A binder for this bacterial iron chaperone faced a mixed chemical problem. The site combined a strand surface bearing methionine and phenylalanine with loops carrying tryptophans, polar groups and positive charge. Covering its nonpolar parts meant also accommodating the polar atoms beside them.

Target sequence: MTFDDYLQRIADEKPRERMRNLLLHVQRTFPELKPVIKWNQPMFTDHGTFIIGFSIAKKHIALAPEYVALEAFRDDFLARGYKLTKMLVQIPHTNNVDEALIDRVIAFNINYKKDRDGFWLPSR

Starting design, a 93-residue minibinder: MSKALKKAAKKFIKGTEEYFKGDEDERKDAKKDVDEAYDDALDLGSIEGNKEMLQLVQSLEFIQAMNQAKPAEETIKKLKKFIKNDSDDDDDN

Modelled complex:
């Protein structure tokens, strides 16, 4: 499954194009990351480690940045009006997708995981 | 893997299966128990250094958070098989 195949499954055009633009932005900004579809979700990996994943729902785009980045950027996410869950940052479709903030999160994870070899970070 | 880790992993599997069978209200009620079983499996897996178990359990939590029922079912099958293949003396008991 490719990102195009994933995007075709998003029924509403506006959320679909927001996700397309976000995925293209990440691919262009971080060409060293490997784009993959895993468990029906688009994600980016580096040397076999998970860097960031994305999902879309009726009312939001979600980022899955793992717990370290979620904690490190908590105030930044909240300042943009994003909703936080245990694992996800939920960006309402009515809010801007702050690509500069997402770039900082991805760069943080690339650096944090550069010497790690597990797909996930160790639990807490 | 220890019997305690096997039990925690099986509890997490069962909780995740029940989570996806429920409606919105049932999922809300089940969430606390699923989270407790997840935490137990992570704690024991970390203590025992069982990296493969940890990766499967963490993957299943991610899949649940993304609300992906079919990938969850597939991952549960892998986790059950991993638990079964590790058991030399007692099947998943």
């Amino acid at each position: 499954m490719t990102f195009d195949d994933y995007l075709q499954r998003i029924a509403d055009e506006k959320p679909r194009e927001r996700m397309r633009n976000l995925l293209l932005h990440v691919q262009r900004t971080f060409p060293e990351l490997k784009p993959v579809i895993k468990w029906n979700q688009p994600m980016f990996t580096d040397h076999g480690t998970f860097i960031i994943g994305f999902s879309i729902a009726k009312k939001h785009i979600a980022l899955a940045p793992e717990y370290v980045a979620l904690e490190a950027f908590r105030d930044d996410f909240l300042a943009r009006g994003y909703k936080l869950t245990k694992m996800l940052v939920q960006i309402p479709h009515t809010n801007n997708v702050d690509e500069a903030l997402i770039d900082r999160v991805i760069a943080f994870n690339i650096n944090y995981k550069k010497d790690r070899d597990g797909f996930w970070l160790p639990s807490r | 893997m220890s019997k305690a880790l096997k039990k925690a992993a099986k509890k997490f599997i069962k909780g995740t299966e029940e989570y996806f069978k429920g409606d919105e209200d049932e999922r809300k009620d089940a969430k606390k128990d699923v989270d407790e079983a997840y935490d137990d499996a992570l704690d024991l897996g970390s203590i025992e250094g069982n990296k493969e178990m940890l990766q499967l359990v963490q993957s299943l939590e991610f899949i649940q958070a993304m609300n992906q029922a079919k990938p969850a079912e597939e991952t549960i099958k892998k986790l059950k098989k991993f638990i079964k293949n590790d058991s030399d003396d007692d099947d998943d008991n």

All structures and outcomes described here were computed, and none was measured in a laboratory. Each trial made substitutions in the best binder so far, called the parent.

## Trial 1: Q58N, S59G, F62Q, I63T

Following Q58N, S59G, F62Q and I63T, the binder was predicted to bind far more weakly. In the parent, these helix 3 residues lay against the target's Trp39 and Trp120, with binder Phe62 also reaching target Met43, Phe50, Ala64 and Met87. Smaller or more polar side chains plausibly covered this surface poorly, but the variant had no reliable placement, and no single substitution could be blamed.

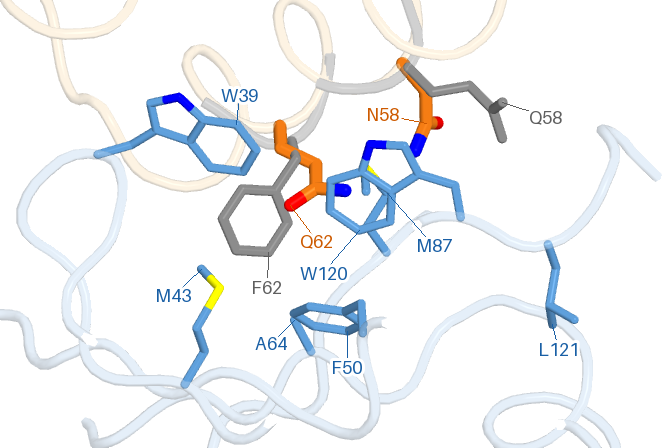
F62Q and Q58N on the parent's pose near target Trp39, Met43, Phe50 and Trp120, with old side chains gray, new ones orange and target residues blue. Only one of the repeated predictions is pictured each time, with dashes for its possible hydrogen bonds; the discussion ignores those that don't recur across predictions.

## Trial 2: Q55W, S59W, I63V, M66F

Q55W, S59W, I63V and M66F likely made a far looser binder than the parent. Binder Met66 had rested against target Gln41, Ser55 and Leu88, while positions 55, 59 and 63 faced the target's tryptophans. The new aromatic rings on helix 3 may have crowded the interface, although no dependable complex emerged to show it.

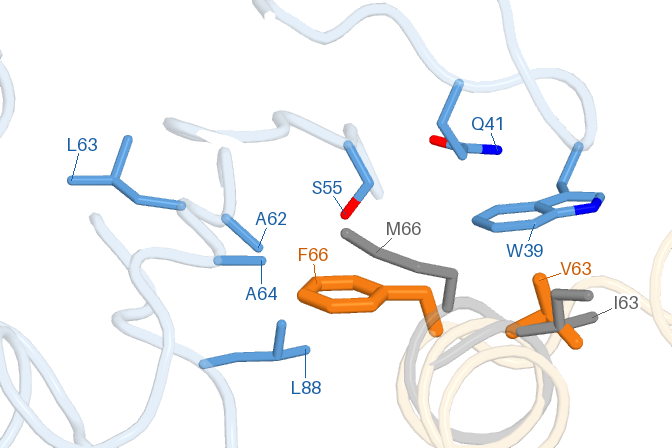
M66F and I63V near target Trp39, Gln41, Ser55 and Leu88.

## Trial 3: Q55E, S59Q, A65G, Q68E

When Q55E, S59Q, A65G and Q68E were introduced, predicted binding declined. The binder's Gln59 still met target Trp39 but lacked serine's packing and hydrogen bond with Trp120, and its Gly65 gave up alanine's contact with target Met87. The binder's Glu61 and Phe62 also lost contacts. These losses apparently outweighed the gains, including a hydrogen bond from loop residue Glu68 to target Gln41.

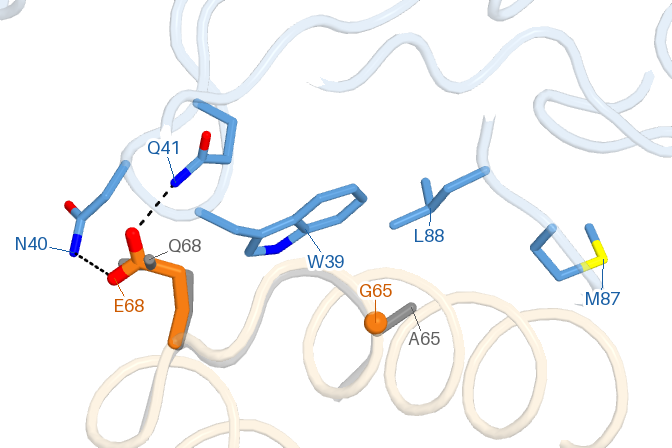
Q68E and A65G near target Asn40, Gln41, Met87 and Leu88.

## Trial 4: I47K

I47K left predicted affinity greatly diminished. Binder Ile47, on helix 2, had made no persistent contact with the target, so the contacts did not explain this result.

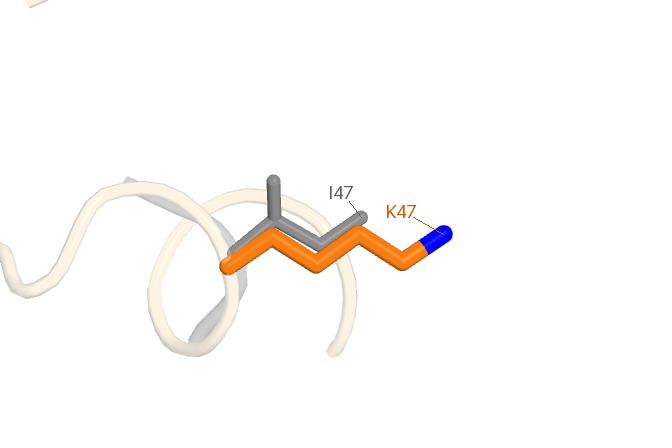
I47K, with no target residue close enough to be drawn.

## Trial 5: S59G

Following S59G, the binder was expected to bind far more weakly, and it had no trustworthy position on the target. Binder Ser59 had fitted against target Trp39 and Trp120, hydrogen bonding to the latter. Glycine removed the side chain and is also a poor helix former; either could have mattered.

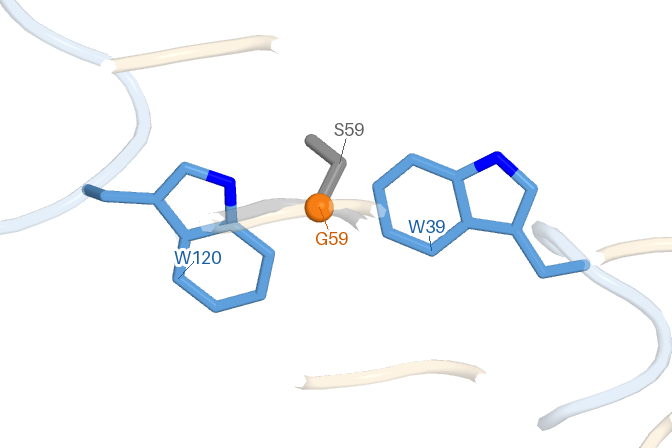
S59G beside target Trp39 and Trp120.

## Trial 6: D39Y, F62I, I63W, P71H

D39Y, F62I, I63W and P71H made a far looser binder in the prediction. Binder Asp39 had formed a salt bridge with target Arg124, and the other positions had all packed against target Trp39. Isoleucine probably could not match the reach of the phenylalanine ring, but the individual effects could not be separated.

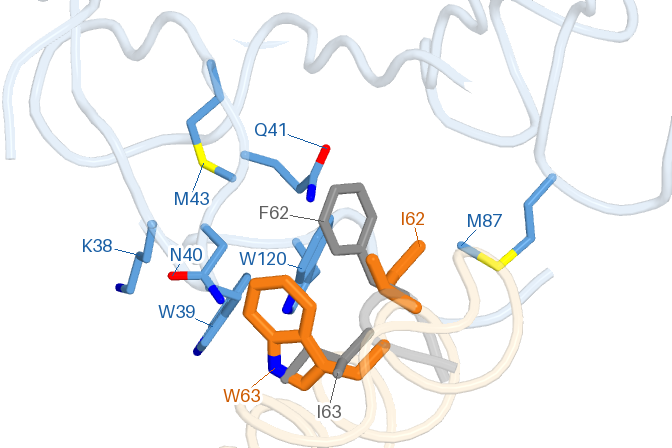
F62I and I63W near target Trp39, Met43 and Trp120.

## Trial 7: P71W

When P71W was introduced, predicted binding held steady, and the parent was kept. Like proline, the tryptophan on helix 4 packed against target Trp39, and it added packing and a hydrogen bond with target Asn40. Binder Asp39, however, lost its salt bridge to target Arg124. There was evidently room for a large ring, without net benefit.

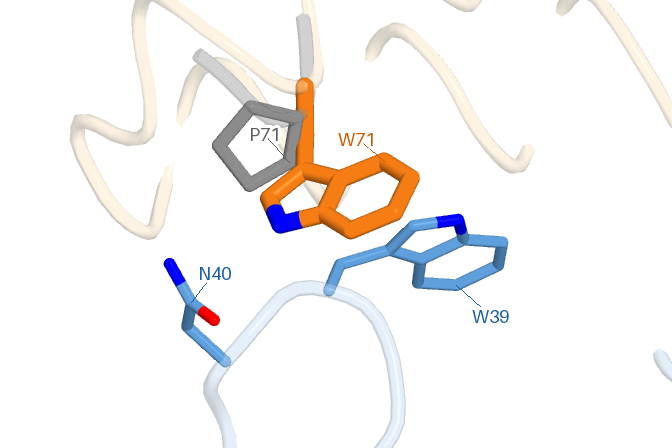
P71W beside target Trp39 and Asn40.

## Trial 8: M66N

M66N sharply diminished computed affinity. The binder's long, flexible methionine had lain across target Gln41, Ser55 and Leu88. Short, polar asparagine probably could not fill that space and would have been costly to remove from water.

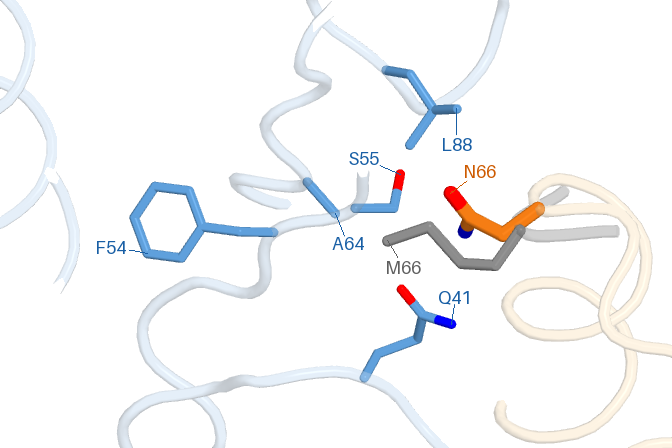
M66N near target Gln41, Ser55 and Leu88.

## Trial 9: S46D

Following S46D, the binder was predicted to bind much more weakly. Binder Ser46, on helix 2, had hydrogen bonded to target Ser123. Aspartate's greater size or its charge may have been unwelcome beside this loop, though no credible complex was available to check.

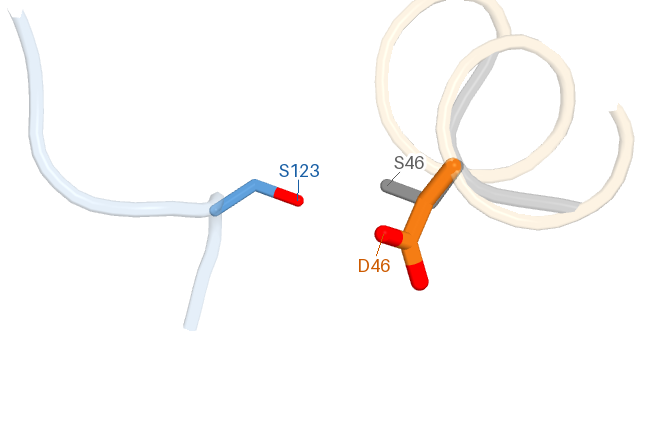
S46D beside target Ser123.

## Trial 10: Q68R

Q68R likely made the binder far looser. The binder's loop residue Gln68 had hydrogen bonded to target Asn40 and packed against Gln41. Glutamate, of similar shape, had preserved those contacts in trial 3, suggesting that arginine's length or positive charge was the difficulty.

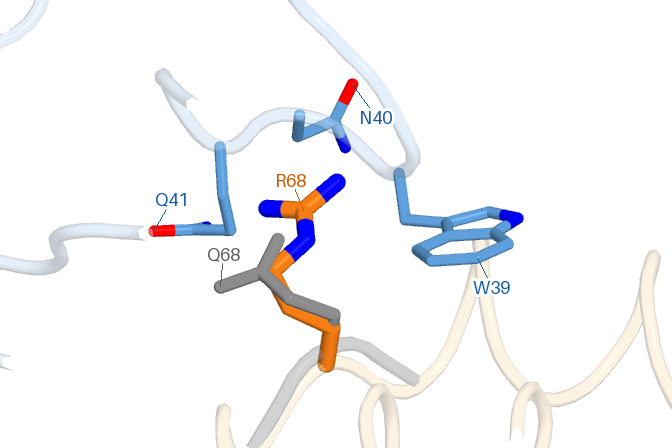
Q68R near target Trp39, Asn40 and Gln41.

## Trial 11: Q55W

When Q55W was introduced alone, modelled binding declined steeply. Binder Gln55 had only grazed target Phe119 and Trp120. Those aromatic neighbours did not guarantee room for another ring, and the bulky indole may have obstructed the approach of helix 3.

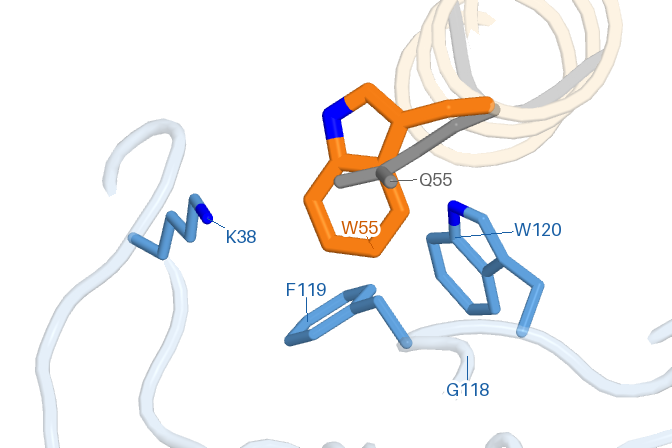
Q55W near target Phe119 and Trp120.

## Trial 12: D35E, Y38Q, L42A, S46E

D35E, Y38Q, L42A and S46E together left predicted affinity greatly diminished. On helix 2, binder Asp35 had paired with target Lys86, Tyr38 had brushed target Lys86 and Arg124, and Leu42 and Ser46 had met target Ser123. An acid at position 46 echoed trial 9, but lost leucine packing was another possible cause.

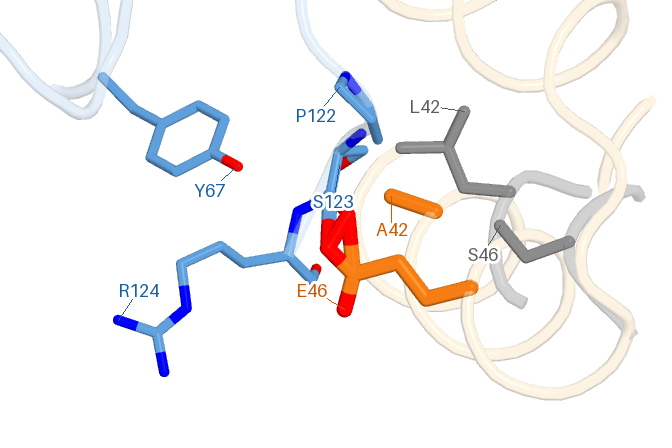
S46E and L42A near target Pro122, Ser123 and Arg124.

## Trial 13: E61K

Following E61K, the binder was expected to bind far more weakly. Binder Glu61, on helix 3, had formed a salt bridge with target Lys86 and packed against Met87. Reversing the charge presumably replaced attraction with repulsion.

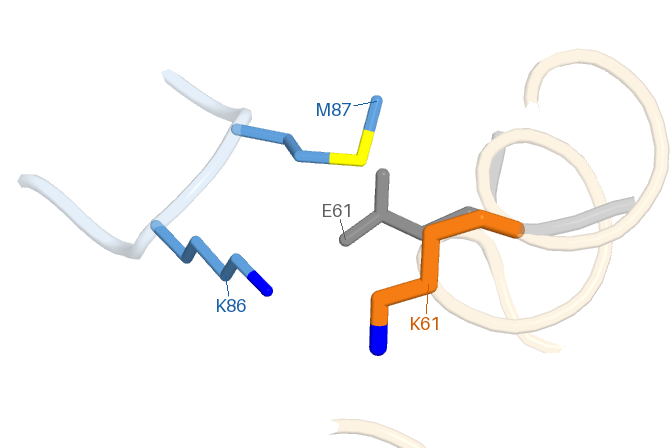
E61K beside target Lys86 and Met87.

## Trial 14: E61A

E61A likely made a tighter binder, which became the new parent. Alanine gave up the salt bridge but still packed against target Met87. Binder Tyr38 now packed against target Lys86 and Leu42 gained a backbone hydrogen bond with target Ser123, while binder Phe62 lost contact with Met87. A small, helix-favoring residue perhaps let the helices settle better. The salt bridge was dispensable, so its loss alone could not explain trial 13.

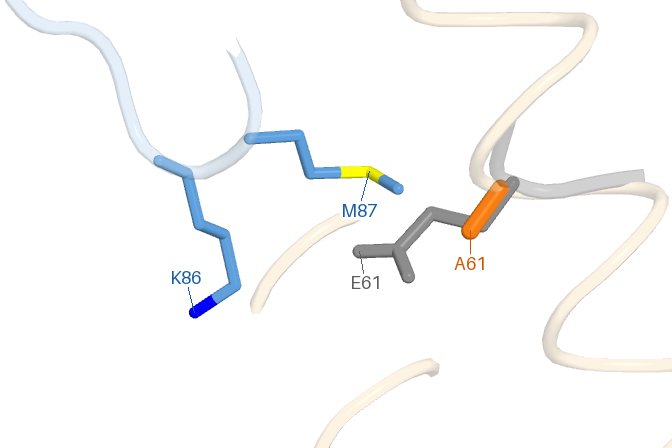
E61A beside target Lys86 and Met87.

## Trial 15: D43R, I47K, L54E, Q58N

When D43R, I47K, L54E and Q58N were introduced, predicted binding improved, and all were carried forward. Binder Leu54 had scarcely reached target Ser123, whereas glutamate hydrogen bonded to that residue, including its backbone. This was a plausible source of the gain, though it was never tested alone. Binder Asn58 still packed against target Trp120 but lost glutamine's hydrogen bond to the Leu121 backbone, and binder Asp39 lost its bridge to target Arg124.

The binder's Arg43 and Lys47 made no lasting target contact. That I47K was tolerated here, unlike in trial 4, suggested that its effect depended on the surrounding sequence.

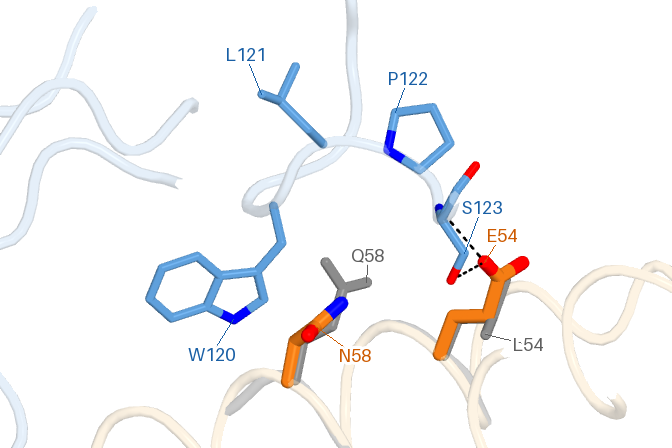
Q58N and L54E near target Trp120, Leu121 and Ser123.

## Trial 16: S46A, A61G, M66L, P71K

S46A, A61G, M66L and P71K greatly diminished computed affinity, leaving no well-defined complex. Binder Ala61, Met66 and Pro71 had packed against target Met87, Leu88 and Trp39, respectively, while Ser46 only skimmed target Ser123. Glycine may have loosened helix 3, or branched leucine may have fitted worse than methionine, but the causes remained entangled.

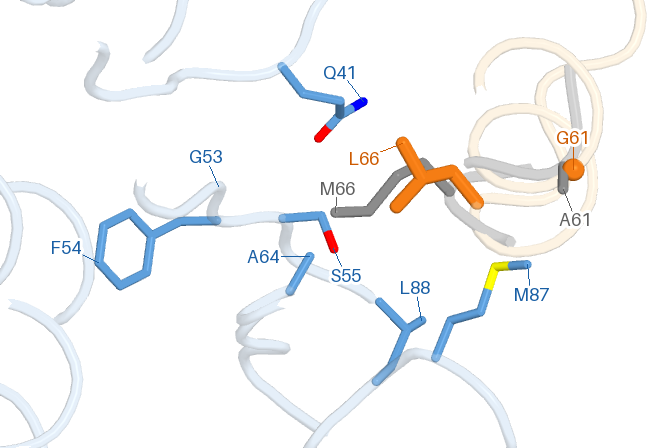
M66L and A61G near target Gln41, Ser55, Met87 and Leu88.

## Trial 17: S46A

Following S46A alone, the binder was predicted to bind about as strongly as before, and the parent was kept. Serine and alanine both made only marginal contact with target Ser123. The hydroxyl was therefore expendable in this parent, pointing to the other substitutions in trial 16.

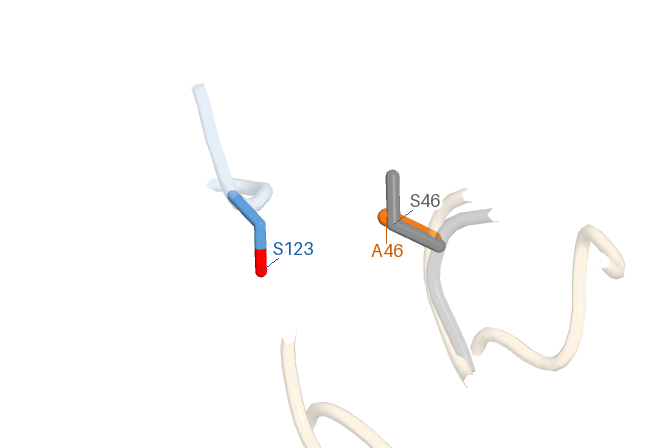
S46A beside target Ser123.

## What the target wanted

The best design came from trial 15 and carried D43R, I47K, L54E, Q58N and E61A. It had a confidently modelled interface and was predicted to bind far better than the start.

Final sequence: MSKALKKAAKKFIKGTEEYFKGDEDERKDAKKDVDEAYDDALRLGSKEGNKEMEQLVNSLAFIQAMNQAKPAEETIKKLKKFIKNDSDDDDDN

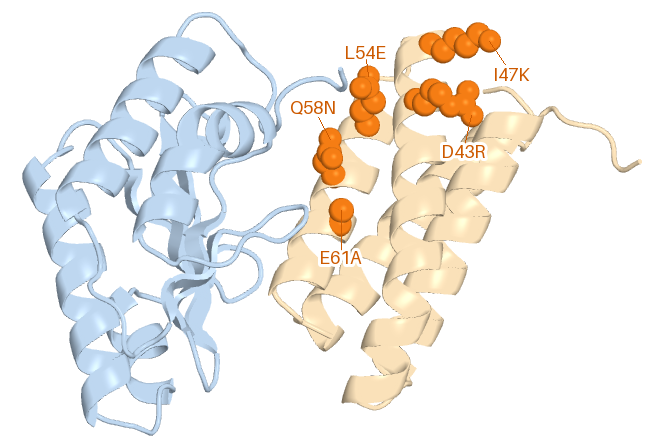
The final complex, with the target pale blue, the binder pale orange and side chains that differ from the start as orange spheres.

The predictions favored an interface carried by helix 3. Binder Phe62 spread its ring across target Trp39, Met43, Phe50, Ala64 and Trp120, although it was never varied alone, and Ile63 and Pro71 added cover for Trp39. Single substitutions supported serine at binder position 59, alanine at 61 and a long nonpolar methionine at 66.

At the rim, the favored design used polar groups. Binder Glu54 hydrogen bonded to target Ser123, Gln55 to the backbone of target Phe119 and Trp120, and Gln68 to target Asn40. On helix 2, the binder's Asp35, Tyr38 and Asp39 surrounded target Lys86, with Asp39 supplying a salt bridge. Serine or alanine suited binder position 46, and position 71 tolerated tryptophan.

The predictions argued against an acid at binder position 46, tryptophan at 55, glycine at 59, asparagine at 66, and lysine at 61 or arginine at 68.